Tuning a nanobody's CDR3 against the A-factor receptor protein

A tryptophan set among methionines marked the helical site on this target, the A-factor receptor protein from Nocardiaceae. Everything said here about structures and binding came from computation, not experiment.

Target: MQERAESTRQAVLVGAASSFDKFGYGTASLSTIIANAGVSKGAMYFHFSSKEDLAQAVIEAQMALATAATVTIIESTPKAIDALILITKELARQLQTDPIARGGMRLTLESTTAQNPNAQSFDDWIGMIAKLTERARTEGDIVDDVDTAALARMIVASFTGVQTVSEMLTGRADLQLRMTEMWHLLLPSIAPRRRLARIRAVADAPLIDWNDR

Starting nanobody: EVQLVESGGGLVQPGGSLRLSCAASGFTVSNYAMAWFRQAPGKEREGVSGISPSGGSTYYADSVKGRFTISSDNAKNTVYLQMNSLRPEDTAVYYCARTYIVKAYGEIYPFGPYWGKGTLVTVSS

Numbering runs sequentially along each chain, not by an antibody scheme. Every mutation lay in the binder's CDR3, and the residues named as contact partners are the target's.

1. Y100G/Y109H/F111V changed three aromatics: Y100 lay against E60, M63 and A64, Y109 against M128 and K131, and F111 against M63, T67, D124, W125 and M128. The mutations were predicted to weaken binding greatly. No reliable pose emerged, probably because so much nonpolar surface was removed.

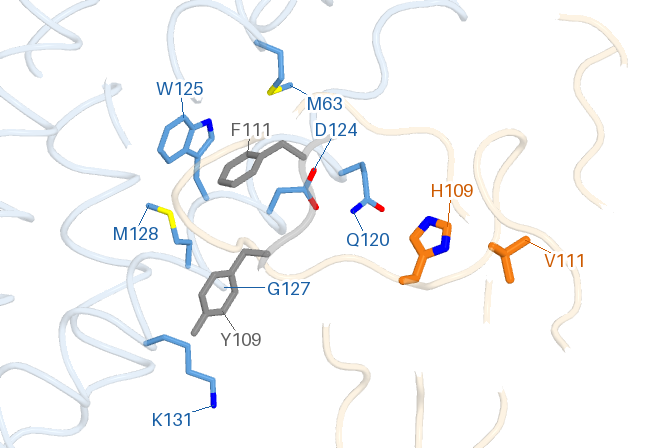
F111V/Y109H overlaid on the earlier pose near M63, W125 and M128, with old side chains gray, new ones orange and target residues blue. Only one of the repeated predictions is pictured each time, with dashes for its possible hydrogen bonds; the text counts only contacts that most of the models share.

2. V102I/Y109F altered the valine touching T67, T70, V71 and M128 and the tyrosine touching M128 and K131. The predicted effect on affinity was beneficial. Both kept their partners, F109 added G127, and binder Y105 and E107 reached K131, the latter through a salt bridge, while P113 left Q120. Slightly greasier side chains plausibly suited the surface around M128. This became the running best.

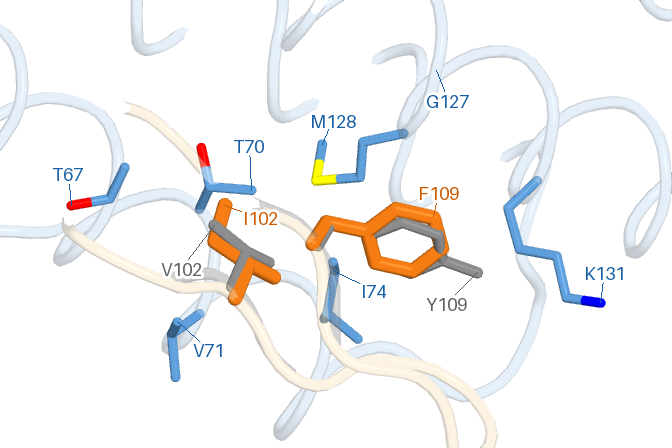
V102I/Y109F near T67, V71, M128 and K131.

3. Y100F/G112S/P113F involved Y100 on M63 and A64, G112 with its backbone hydrogen bond to D124, and P113, which grazed Q56. Compared with the running best, the mutant showed a large loss of predicted affinity. F100 added E60 and T67, S112 kept the hydrogen bond, and F113 reached I59 and M63, so the contacts did not explain the loss.

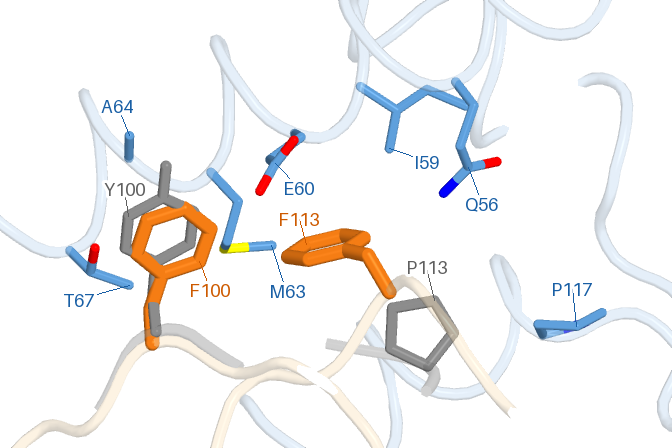
Y100F/P113F near I59, E60, M63 and T67.

4. G112S/P113F changed only the glycine bonded to D124 and the proline near Q56. In the model, this hurt binding badly. There was no dependable pose to inspect, but replacing adjacent glycine and proline residues may have disturbed the loop's shape.

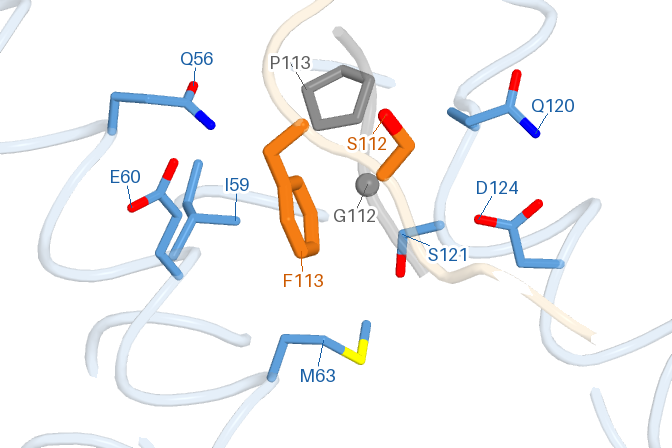
G112S/P113F near Q56, M63 and D124.

5. Y100F/P113F replaced the tyrosine on M63 and A64 and the proline near Q56. The pair was predicted to weaken binding sharply. F100 added T67 and F113 met E60 and M63, while binder Y105 lost K131 and F109 lost G127. Perhaps the loop could not seat both ends comfortably, though the contacts alone did not settle it.

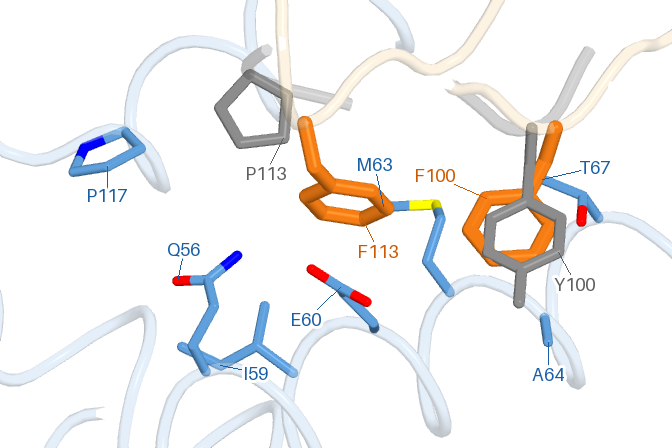
Y100F/P113F near E60, M63, A64 and T67.

6. I102F/Y105F/F111A changed I102 on T67, T70, V71 and M128, Y105 on A80, K131, L132 and R135, and F111 beside W125. The expected effect on affinity was strongly detrimental. F102 kept its partners and F105 touched I74, L132 and R135, but A111 only brushed D124 and the salt bridge to K131 disappeared. New contacts with R9 and D124 did not compensate. Removing the F111 ring was a likely contributor.

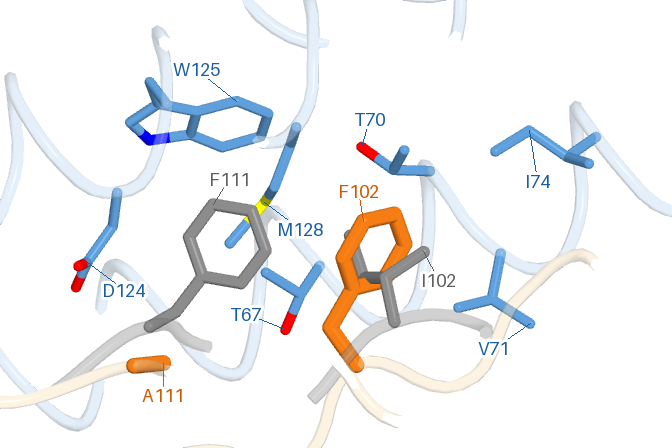
I102F/F111A near T67, V71, W125 and M128.

7. E107Q/G112Y replaced the salt-bridge partner of K131 and the glycine bonded to D124. Against the running best, this mutant showed a steep drop in computed affinity. Q107 had no lasting contact, while Y112 lay against M63, S121 and D124 and hydrogen-bonded to W125. The pose shifted, pulling I102 off T67 and T70 and A104 off I74, possibly to accommodate the new ring.

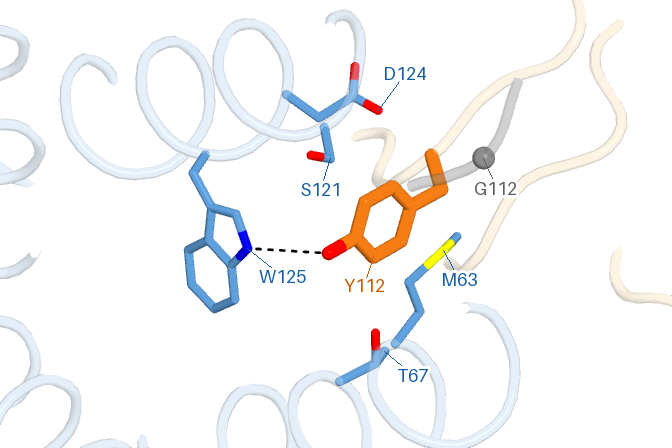
G112Y near M63, S121, D124 and W125.

8. R98K/I102S/Y114S altered the arginine salt-bridged to E60, the isoleucine between V71 and M128, and a tyrosine skimming Q56 and E60. When modelled, the combination hurt binding severely. No trustworthy pose resulted. A small polar serine was probably a poor substitute for the isoleucine, but the other mutations could also have mattered.

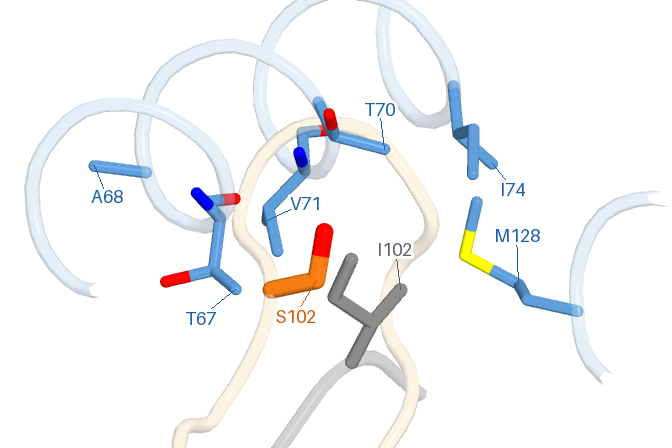
I102S overlaid on the earlier pose near T67, V71 and M128.

9. A104D/Y105R/F109M changed A104 on I74, Y105 beside L132 and R135, and F109 on G127, M128 and K131. These mutations were expected to weaken binding greatly. The pose was uncertain. An acid beside nonpolar I74 and an arginine near positive K131 and R135 both looked like chemical mismatches.

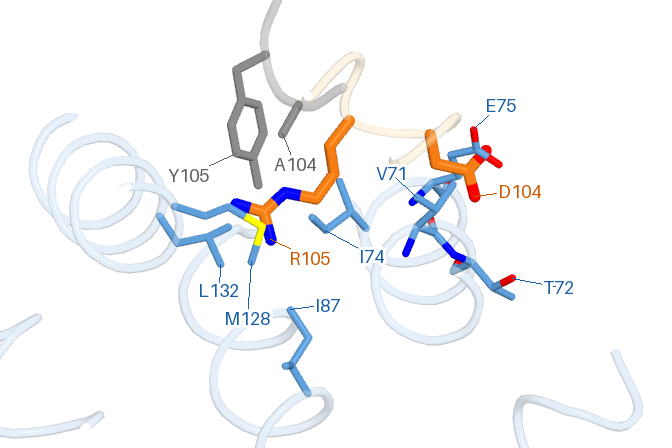
A104D/Y105R overlaid on the earlier pose near I74, E75 and L132.

10. R98Y/F111Y replaced the arginine paired with E60 and the phenylalanine among M63, W125 and M128. The computed effect on affinity was highly detrimental. The binder could not be placed reliably. Losing the charge pair, burying a hydroxyl, or both may have been responsible.

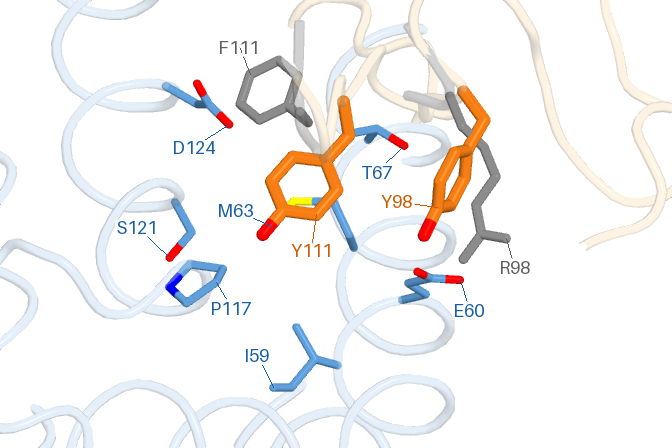
R98Y/F111Y overlaid on the earlier pose near E60, M63 and D124.

11. Y105T/F111Y/G112S changed the ring beside L132 and R135, the ring beside W125, and the glycine bonded to D124. Relative to the running best, predicted affinity fell a long way. Again no convincing pose emerged. F111Y was a recurring suspect, although it was never tested alone.

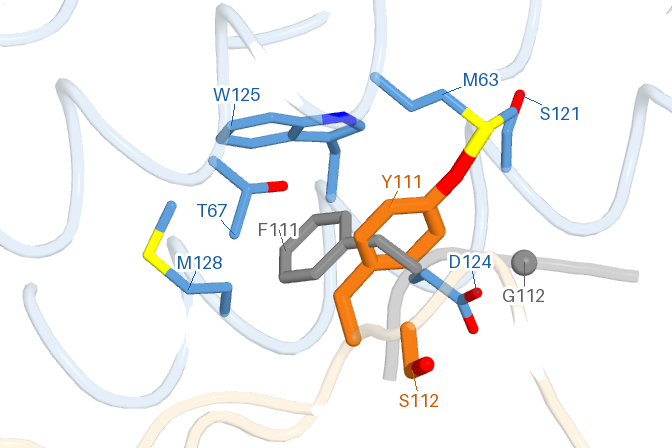
F111Y/G112S near M63, D124, W125 and M128.

12. I101A/P110V altered residues that only brushed V71 and D124, respectively. In the calculation, this hurt binding greatly. Neither new residue held a contact, and the binder shifted: Y100 left M63 and A64, I102 traded T67 for I74 and E75, and Y105 hydrogen-bonded to the I74 backbone. One or both positions probably helped shape the loop.

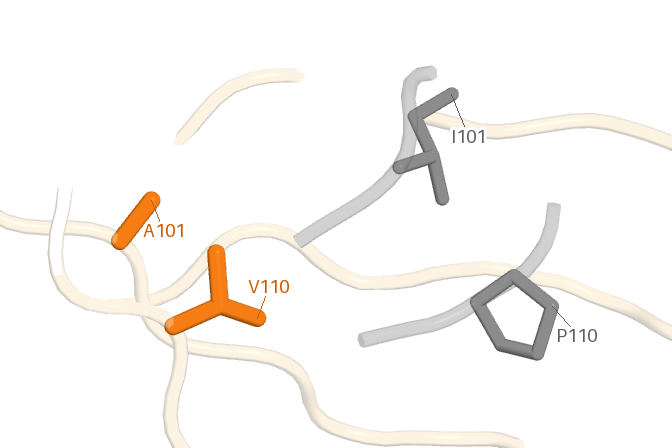
I101A/P110V, with the old binder overlaid on the new pose.

13. Y100V/I102F/A104V changed the residues resting on M63 and A64, on T67, T70, V71 and M128, and on I74. The set was predicted to weaken binding substantially. V100 merely grazed T67, F102 lost T70, V104 kept I74, and binder F111 lost M128. Redistributing bulk along this helix apparently spoiled the fit.

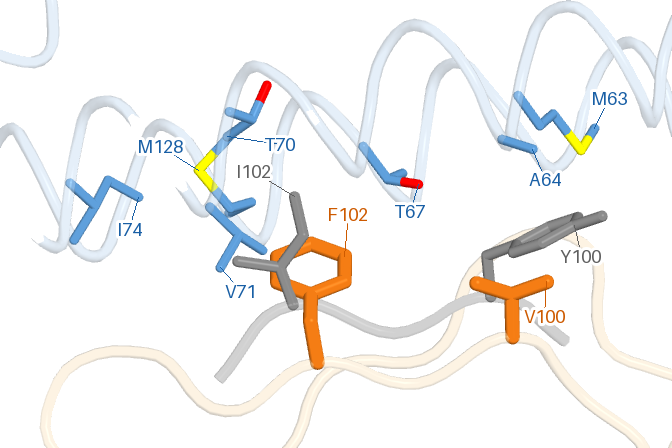
Y100V/I102F near M63, T67, V71 and M128.

14. Y100F/P110G/P113F replaced the tyrosine on M63 and A64 and the prolines grazing D124 and Q56. The predicted effect on affinity was beneficial. F100 added T67, G110 still brushed D124, and F113 settled against I59, E60, M63 and N118, although G112 lost its hydrogen bond and Y105 and F109 lost K131 and G127. Only P110G separated this from mutant 5, so glycine made the difference in this background, perhaps by letting the backbone adjust around the new rings. This became the running best.

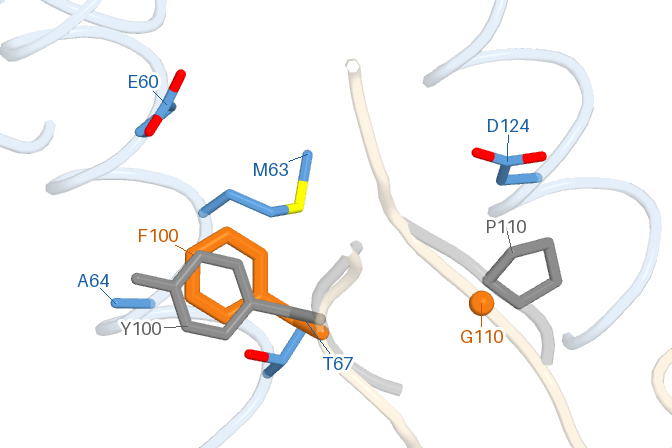
Y100F/P110G near M63, A64, T67 and D124.

15. F100Y/E107Q changed the ring on M63, A64 and T67 and the glutamate paired with K131. Compared with the new running best, the mutant showed a loss of predicted affinity. Y100 kept those contacts and added a hydrogen bond to the E60 backbone, while Q107 touched K131 without a salt bridge. The lost charge pair may have outweighed the new bond.

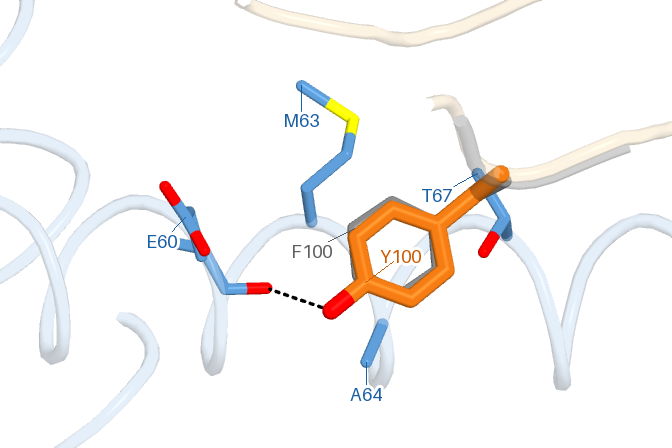
F100Y near E60, M63, A64 and T67.

16. R98L/F113W/Y114F altered the residues surrounding E60: R98 formed a salt bridge with it, F113 lay against it, and Y114 hydrogen-bonded to it. As modelled, this hurt binding badly. L98 and F114 held no stable contacts, W113 touched and hydrogen-bonded to E60 alone, and the pose shifted, with I102 losing M128. The indole probably could not replace the original polar bonds and packing.

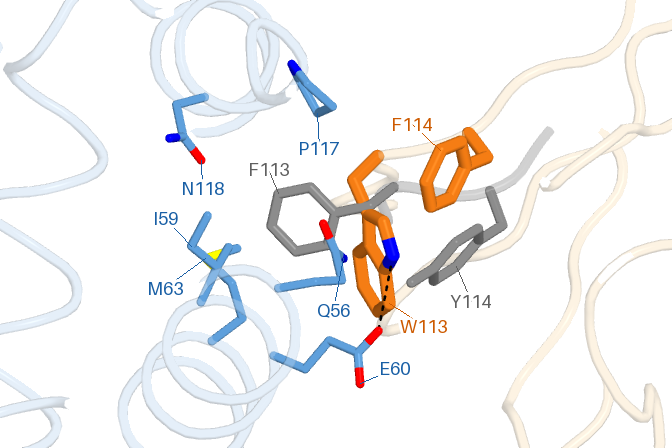
F113W/Y114F near I59, E60, M63 and N118.

17. F100Y/F113L changed the ring on M63, A64 and T67 and the ring on I59, E60, M63 and N118. The pair was expected to weaken binding greatly. Y100 added E60, L113 exchanged M63 and N118 for P117, and binder F111 also lost M63. Poorer coverage of that methionine was a plausible cause.

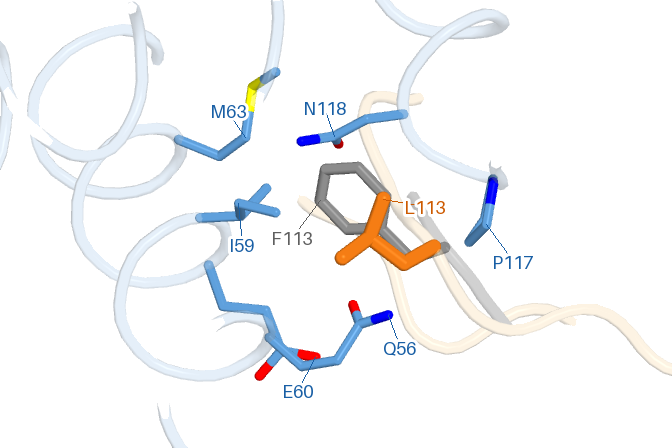
F113L near I59, E60, M63 and P117.

18. I102W/E107W replaced the isoleucine between V71 and M128 and the glutamate paired with K131. The computed effect on affinity was severely detrimental. No reliable pose was found. Crowding at position 102 and removal of the salt bridge were both reasonable explanations.

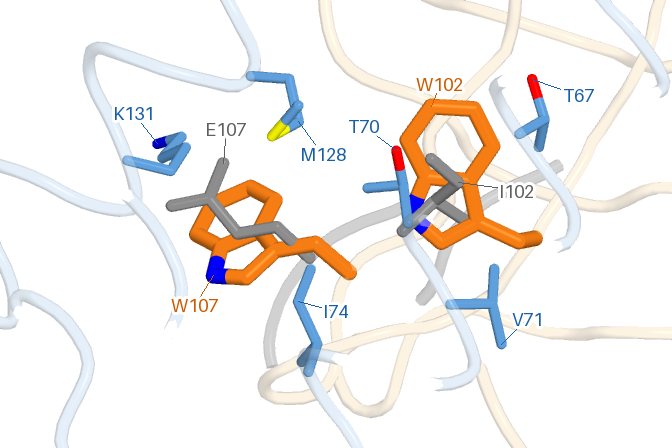
I102W/E107W near T67, V71, M128 and K131.

The best design overall was mutant 14, carrying Y100F/V102I/Y109F/P110G/P113F. It was predicted to bind far better than the starting nanobody, with a confidently modelled interface.

Final sequence: EVQLVESGGGLVQPGGSLRLSCAASGFTVSNYAMAWFRQAPGKEREGVSGISPSGGSTYYADSVKGRFTISSDNAKNTVYLQMNSLRPEDTAVYYCARTFIIKAYGEIFGFGFYWGKGTLVTVSS

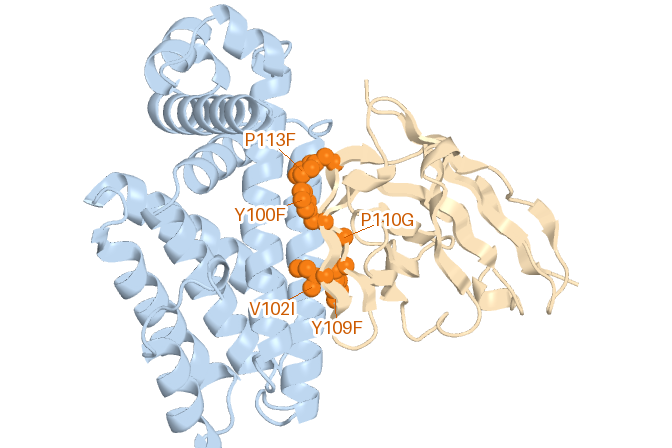
The final complex, with the target pale blue, the binder pale orange and side chains that differ from the start as orange spheres.

The predictions favored a hydrophobic CDR3 spread across target M63, T67, W125 and M128. That meant phenylalanines at binder positions 100, 109, 111 and 113, a medium aliphatic side chain at 102, alanine at 104 against I74, and tyrosine at 105 against L132 and R135. Polar contacts flanked this core, with binder R98 and Y114 engaging E60 and binder E107 pairing with K131. Phenylalanine at 113 was favored only alongside glycine at 110, and 112 was best left as glycine.

The predictions went against mutants that shrank the central rings, added a hydroxyl at 111, put serine or a bulky aromatic at 102, charged positions 104 and 105, or removed the salt bridges. Because the mutations came in groups, most of these single-position preferences remained inferences.